Designing a minibinder against malonyl-[acyl-carrier protein] O-methyltransferase

The target is malonyl-[acyl-carrier protein] O-methyltransferase from Pseudomonadota.

Target sequence: MSKQAVRRSFDRAATSYDAAATLQRQVCHLLLGTLDATAPARILDAGCGTGHALGLLARRWPQARIAAADFAPAMVAAAGGGRIPGICADIESLPFADASFDLYWSNLSFQWCDAGRGIGEAARVLAPGGLLAVSSLAPGTLAELDSAFAGTDRHRHVLALPPADDLAAACVDFGLTAVRLIHQTLRIHHRELRSLLRELKALGANQLLGPRRPGLMGRQTWQTVEQRYEAMRETAGLPATFEVVLCLATKPTS

Starting binder: SPEREVRMFAPNLADVVFLLSLILPPRVVARLQGELEGRVEPDEDTPAVFVPDERDPEKSRIRIIR

Co-folded model of the target and the binder:
């Protein structure tokens, strides 16, 4: 591999990580903005990832105790720069006792899990009067990519994300009240299609592209997808649409 | 879970106790805190044990026994 090829690969990887941080950061701020006039004492960041929310939560509620949870041990170990205590766990099966938290916070994790199991655990670990704040992705996400692939491979689609209403239905099923769903369309721009695909891989969202990897397609098919996507270019770059859902709910006091 | 361990990461003893309080009943937490501080001897009848990681104290575990 040539010296220039190595440098270009490194530069592309850095760009992909930057774009991924942008989506998670934007959604995190949207979700935080929905939480007015509350003062939780104990906060769970469920599916904390790299800890993108932990600093914001700590600054927003400096009196709160925050626990982080993620199934990846490396992420929990690094959470909040190693300063936020955490546990390694699946959000569908938390080791926490009932009624342990005043705020259940989860940013862009629920699109990968069963809404019933995830919300059931959230409702269980919330104390009476506690708040649930969850963000996820809904159908319509990556519509541009789905359009660009249309007809090129009948086995290749953007995977169907669960209906947004599944989160709200689960909240009702588990006795949560004041259930509210907010839909927000976000558009993230990339300089080129490869940057978008690297972002999806870095987010673990490559599963949205179905069972086959784009790198295994033939040259002519790839050129067709690139041309179709290029026709969608805006001033800011190639658009990628994310249909974000924010789900808010309250655990009743009695 | 099929494993009876909860892996935890905590930078100090107060955070260890905080995580324990989210998982275990208060009497068990008080017992484990006393053990960690050297005030009481370990009791095999306690339904949980804190397992420190000798190489990396921030990668400790709690093993739920009963």

All structures here are computer models, and every binding effect is predicted from them rather than measured.

1. Q: The P52L variant and the starting design are predicted to bind about equally. True or false? A: False; the variant is predicted to bind better. Binder position 52, in the second strand, makes no lasting contact with the target as either proline or leucine. Elsewhere, the binder's Met8 now meets the target's Ile87. Leucine has the backbone NH that proline lacks, so it may suit a strand better and help indirectly. P52L is carried forward.

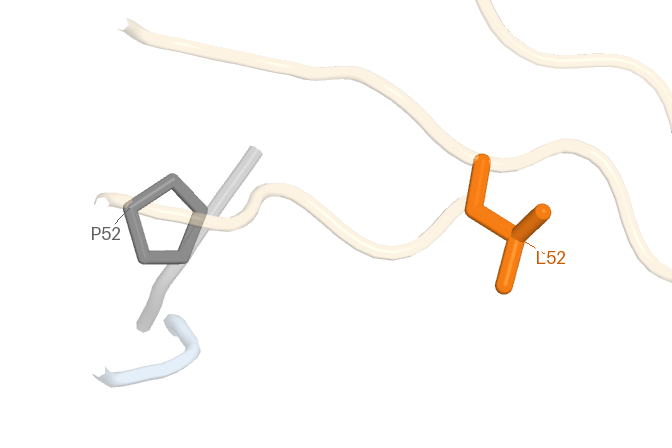
P52L, with the old binder laid onto the new pose, has the old side chain in gray and the new in orange; target residues, blue in these close-ups, are too distant to appear. Each close-up shows one of several predicted models, with close polar atoms joined by dashes; the description keeps to bonds found in a majority of the models.

2. Q: How does the A10V variant bind compared with the best design so far? A: More weakly, by prediction. Ala10, in the binder's first strand, only grazes the target's Pro85, whereas valine rests against it. However, the binder's first helix loses contacts: Phe18 with the target's Ile66 and Ala67, and Leu19 with its Gly86. The branched side chain may nudge that helix away. Ala10 stays.

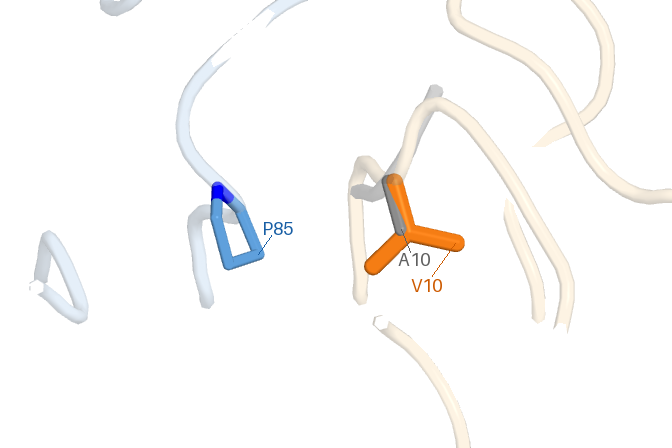
A10V is shown beside the target's Pro85.

3. Q: Is the R7L+T46I variant a weaker or stronger partner for the target? A: Stronger, the models suggest. In the binder's first strand, Leu7 keeps arginine's contact and backbone hydrogen bond with the target's Cys88 and also reaches its Pro73, both plausible neighbours for a nonpolar side chain. The binder's Pro11 gains contact with the target's Pro85. Position 46, in the second strand, stays off the interface. Neither substitution can be credited alone, and both are kept.

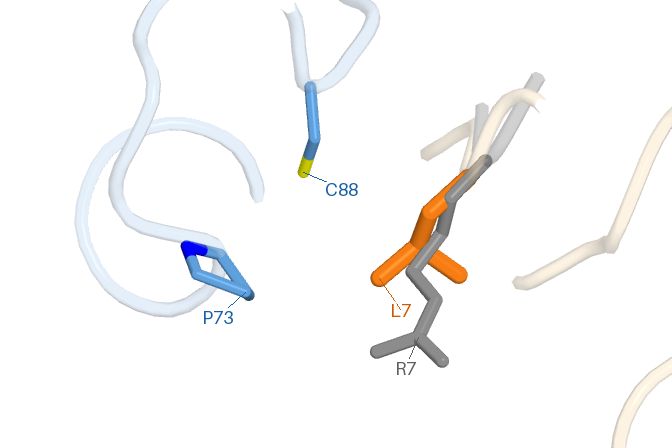
R7L is shown with the target's Pro73 and Cys88.

4. Q: Does L7R+F9H reduce the binder's affinity? A: No, predicted affinity holds about steady. Here Arg7 keeps leucine's contacts with the target's Pro73 and Cys88. The binder's Phe9, in the same strand, lies against the target's Pro73, Val76, Ala77 and Cys88; histidine retains only Ala77 and adds Gly82. The binder's Leu22 also loses its hydrogen bond to the target's Ser100. Both substituted positions keep their backbone bonds, to Cys88 and Gly86, which may explain the tolerance. Neither substitution is adopted.

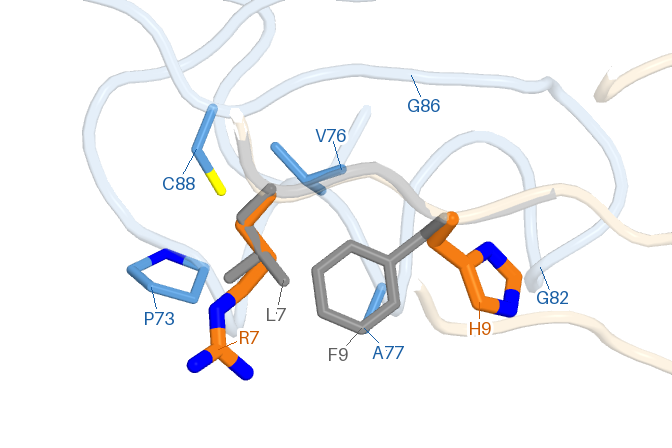
L7R+F9H is shown with the target's Pro73, Val76, Ala77, Gly82, Gly86 and Cys88.

5. Q: Does V6F+F18E+I23K do anything to binding? A: Yes, it is predicted to weaken it. The binder's Phe18 covers the target's Arg65, Ile66, Ala67 and Pro85, and glutamate trades this for salt bridges with Arg42 and Arg65. Lys23 brings a charge to the target's nonpolar Pro95 and Phe96, where isoleucine sat. Phe6 adds the target's Ala89 to valine's partners, Ile87 and Pro95, while the binder's Arg4 and Phe9 lose contacts. Salt bridges may be poor compensation for nonpolar burial, though no substitution is isolated. The variant is dropped.

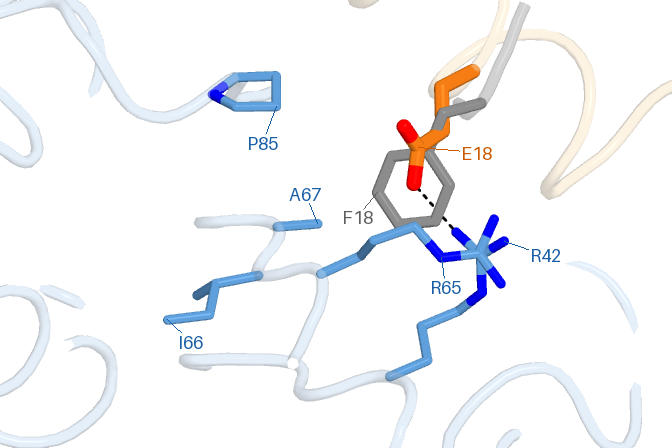
F18E is shown with the target's Arg42, Arg65, Ile66, Ala67 and Pro85.

6. Q: The F9M+A10R+I23W variant should bind about as well as the best design so far. True or false? A: False; it is predicted to bind far worse. The modelling cannot place it reliably on the target, so its contacts are unknown. It removes the binder's Phe9 ring from the target's helix around Val76, and puts much larger side chains where Ala10 skims the target's Pro85 and Ile23 meets its Pro95 and Phe96. Crowding is possible, but unproven. None is kept.

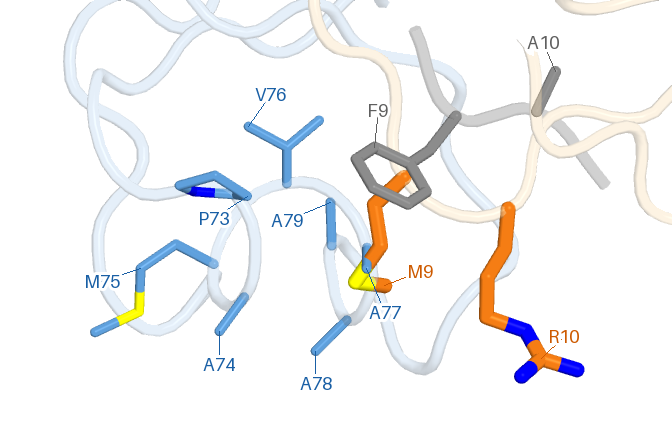
F9M+A10R is laid onto the earlier design's pose, beside the target's Pro73 through Ala79.

7. Q: How does the M8D+F9T variant compare with the best design so far? A: It is expected to bind far more weakly. The binder's Met8 lies against the target's Ile87, which aspartate only brushes. Thr9 keeps the target's Val76 and Ala77 and adds a hydrogen bond to its Gly86 backbone, but loses Pro73 and Cys88. The binder's Leu7 and Phe18 also shed contacts, while Ala10 gains the target's Pro85. Short polar side chains probably cover this nonpolar surface poorly. Both are discarded.

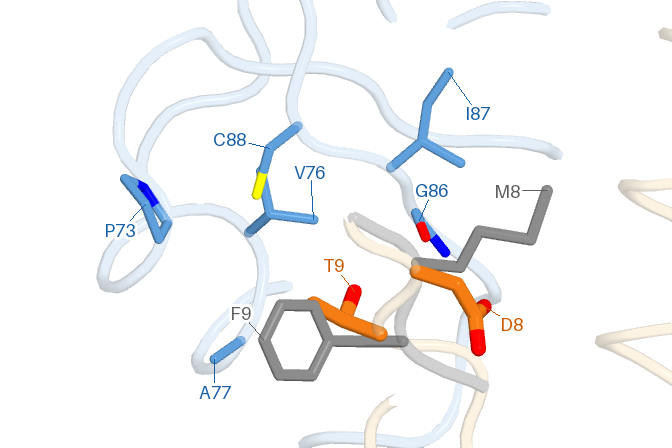
M8D+F9T is shown with the target's Pro73, Val76, Ala77, Gly86, Ile87 and Cys88.

8. Q: Is V16M+L24V+E58D a weaker or stronger partner? A: Stronger, according to the prediction. Binder position 16 is in the first helix, 24 and 58 are in loops, and none engages the target before or after. The binder's Phe9 even loses the target's Pro73 and Cys88, and Phe18 loses its Pro85. The contacts do not explain the gain. All three substitutions are carried forward.

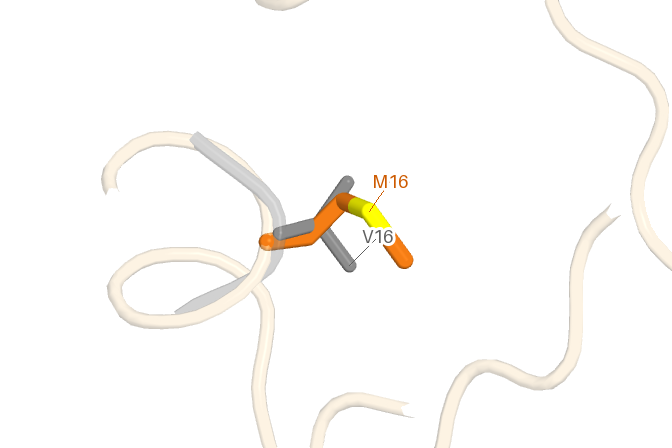
V16M is shown, with no target residue near enough to draw.

9. Q: Does P11V reduce affinity for the target? A: Yes, computed affinity decreases. Pro11, in the loop after the binder's first strand, nestles against the target's Arg83 and Pro85. Valine makes only glancing contact with the target's Lys3, Gly82 and Arg83, and leaves Pro85. Proline's ring may both fit this surface and hold the loop in shape. Pro11 stays.

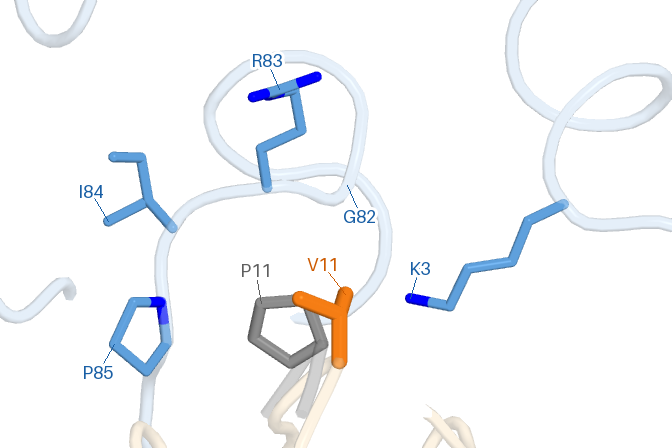
P11V is shown with the target's Lys3, Gly82, Arg83, Ile84 and Pro85.

10. Q: Does P11N do anything to binding? A: Yes, it weakens predicted binding. Asparagine keeps proline's contact with the target's Arg83 and forms a hydrogen bond to its Gly82 backbone, but it too loses Pro85. An amide already bonds well with water, so the new bond may bring too little to repay the loss of the ring. The substitution is dropped.

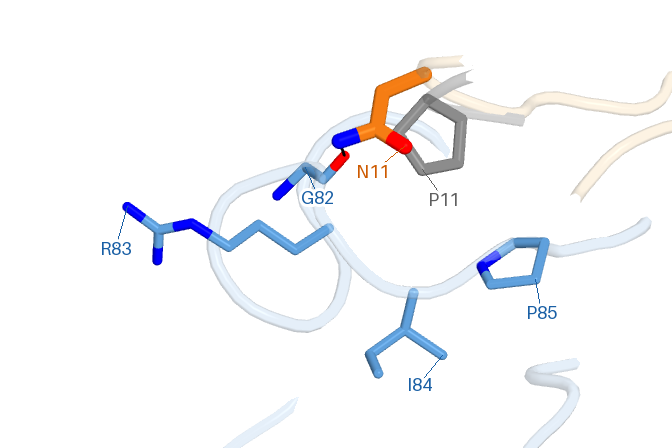
P11N is shown with the target's Gly82, Arg83, Ile84 and Pro85.

11. Q: Applied to the present best design, L7R+F9H leaves predicted binding about the same. True or false? A: True. This time Arg7 loses the target's Pro73, and His9 exchanges the target's Val76 and Ala77 for Gly82. The backbone hydrogen bonds to Cys88 and Gly86 again survive. This suggests that the pairing of binder and target strands can accommodate different side chains, although opposing effects of the two substitutions could be cancelling. Leu7 and Phe9 remain.

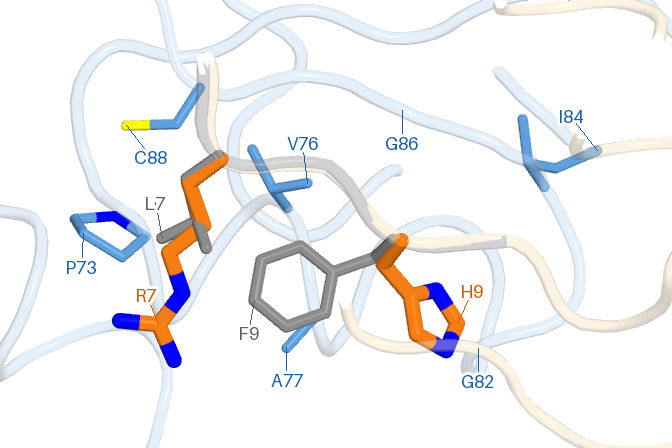
L7R+F9H is shown with the target's Pro73, Val76, Ala77, Gly82, Ile84, Gly86 and Cys88.

12. Q: How does the P11I variant bind relative to the best design so far? A: Far more weakly, in the model. Isoleucine merely skims the target's Gly82 and Arg83 and loses its Pro85, although the binder's Phe18 regains that residue. As with valine, being nonpolar is apparently not enough, which points to proline's shape or rigidity. The contacts do not show why this drop is so much larger. Pro11 is retained.

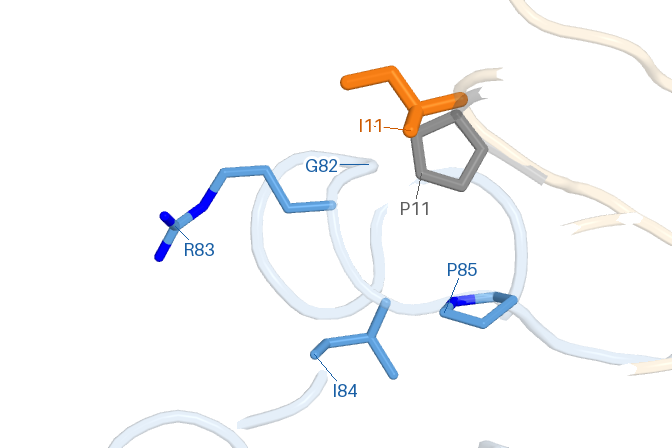
P11I is shown with the target's Gly82, Arg83, Ile84 and Pro85.

13. Q: Is F18Y+I23P a weaker or stronger partner? A: Weaker, the prediction indicates. Tyr18 keeps phenylalanine's contact with the target's Arg65 but loses its Ala67. Where Ile23 rests on the target's Pro95 and Phe96, proline has only faint contact with these and Ala97. The added hydroxyl may fit poorly, and proline may distort the end of the binder's helix; either could be responsible. Neither is kept.

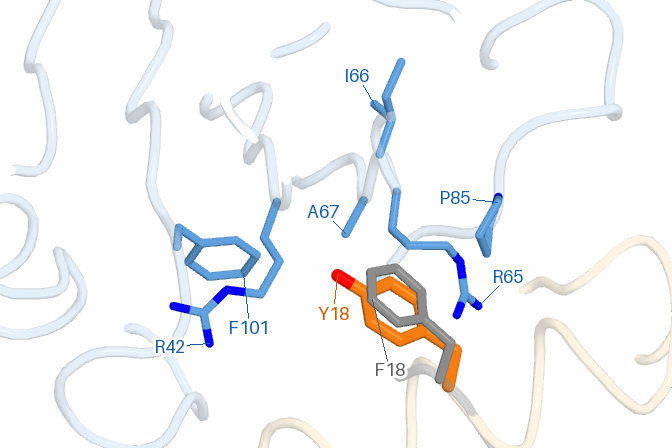
F18Y is shown with the target's Arg42, Arg65, Ile66, Ala67, Pro85 and Phe101.

14. Q: Does F9M+P11Q+L22F reduce affinity? A: Yes, predicted affinity falls sharply. Met9 preserves phenylalanine's contacts. Gln11, like asparagine, bonds to the target's Gly82 backbone and loses its Pro85. In the binder's helix, Phe22 keeps leucine's partners, the target's Phe96, Ala97 and Phe101, and reaches its Arg42, but touches Ser100 without the former hydrogen bond. Losing Pro11 probably contributes, given the single substitutions there, and the larger ring at 22 may add strain. The variant is set aside.

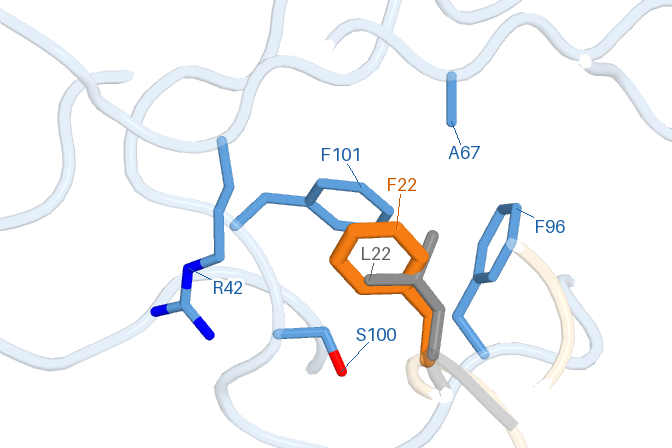
L22F is shown with the target's Arg42, Ala67, Phe96, Ser100 and Phe101.

15. Q: Does L7V+L19F affect binding at all? A: Yes, it is predicted to weaken it greatly. Val7 still pairs with the target's Cys88 but no longer reaches its Pro73. The binder's Leu19 lies over the target's Pro85, Gly86 and Ile87; phenylalanine adds Ala67 and Phe96, while the binder's Phe18 loses Ala67. The new ring may be crowding its neighbour, so extra contacts need not mean a better fit. Both substitutions are dropped.

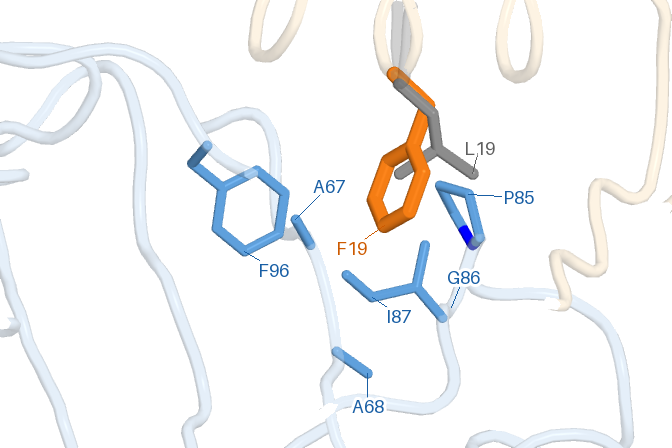
L19F is shown with the target's Ala67, Ala68, Pro85, Gly86, Ile87 and Phe96.

16. Q: The F18V+L19F variant and the best design so far should bind about equally. True or false? A: False; the variant is predicted to bind far worse. Phe19 makes the same extra contacts, and Val18 keeps only the target's Arg65. The binder's Asp15 loses the target's Pro85, and Lys59 replaces the binder's Arg4 against the target's Pro95. A smaller neighbour does not rescue Phe19, which is common to both large drops and thus a likely cause, though never tried alone. Phe18 and Leu19 stay.

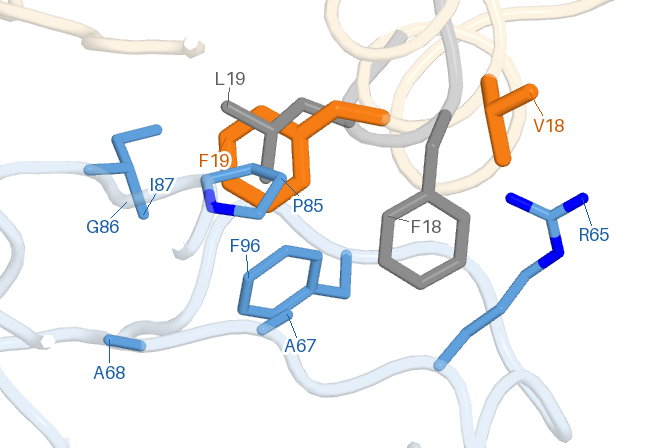
F18V+L19F is shown with the target's Arg65, Ala67, Pro85, Gly86, Ile87 and Phe96.

17. Q: How does R4N+A10K+N12H compare with the best design so far? A: It is expected to bind far more weakly. The binder's Arg4 hydrogen-bonds to the target's Ser93 backbone and leans on its Pro95; the shorter asparagine does neither. Lys10 meets the target's Gly82, and His12, at a previously unengaged loop position, grazes its Arg83. The binder's Pro11 loses the target's Arg83 and Leu19 its Gly86, though Leu22 gains contact with Ser100. Both ends of the binder's strand may be unsettled. None is adopted.

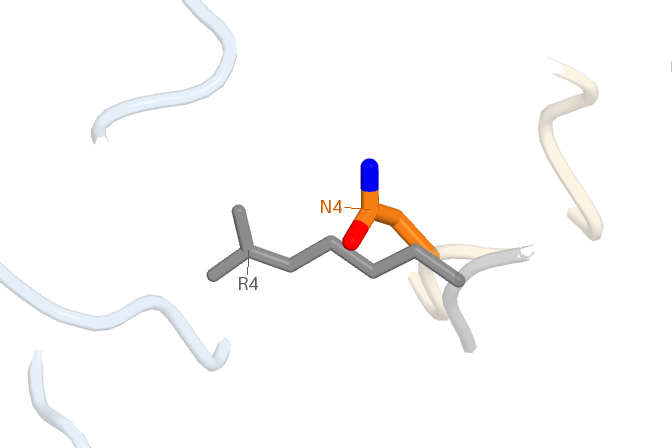
R4N is shown with the old binder laid onto the new pose and no target residue close enough to draw.

The overall best design comes from variant 8 and carries R7L+V16M+L24V+T46I+P52L+E58D. It is predicted to bind far better than the starting design, with a confidently modelled interface.

Final binder: SPEREVLMFAPNLADMVFLLSLIVPPRVVARLQGELEGRVEPDEDIPAVFVLDERDPDKSRIRIIR

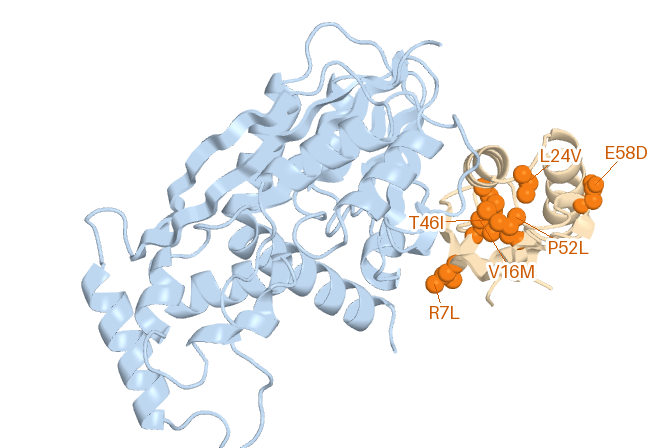
The whole final complex has the target in pale blue, the binder in pale orange and the side chains that differ from the start as orange spheres.

The predictions favor a binder strand that pairs with the target's Gly86 and Cys88 through the backbone at binder positions 9 and 7. Leu7 and Phe9 suit the target's nearby helix, although arginine and histidine together are tolerated. Nonpolar Val6 and Met8 cover the target's Ile87, and the long Arg4 reaches its Ser93 and Pro95. A small alanine is favored at binder position 10, followed by proline against the target's Arg83 and Pro85, the preference best supported by single substitutions.

On the binder's helix, the predictions favor a nonpolar face: Phe18 against the target's Arg65 and Ala67, Leu19 over its Pro85 to Ile87, and Leu22 and Ile23 around its Phe96. They disfavor replacing Pro11 or enlarging Ala10 and, on evidence from combined substitutions, larger rings at 19, 22 or 23, charges at 8, 18 or 23, and proline at 23. Apart from Leu7, every retained substitution lies off the interface, so positions that never touch the target also deserve attention.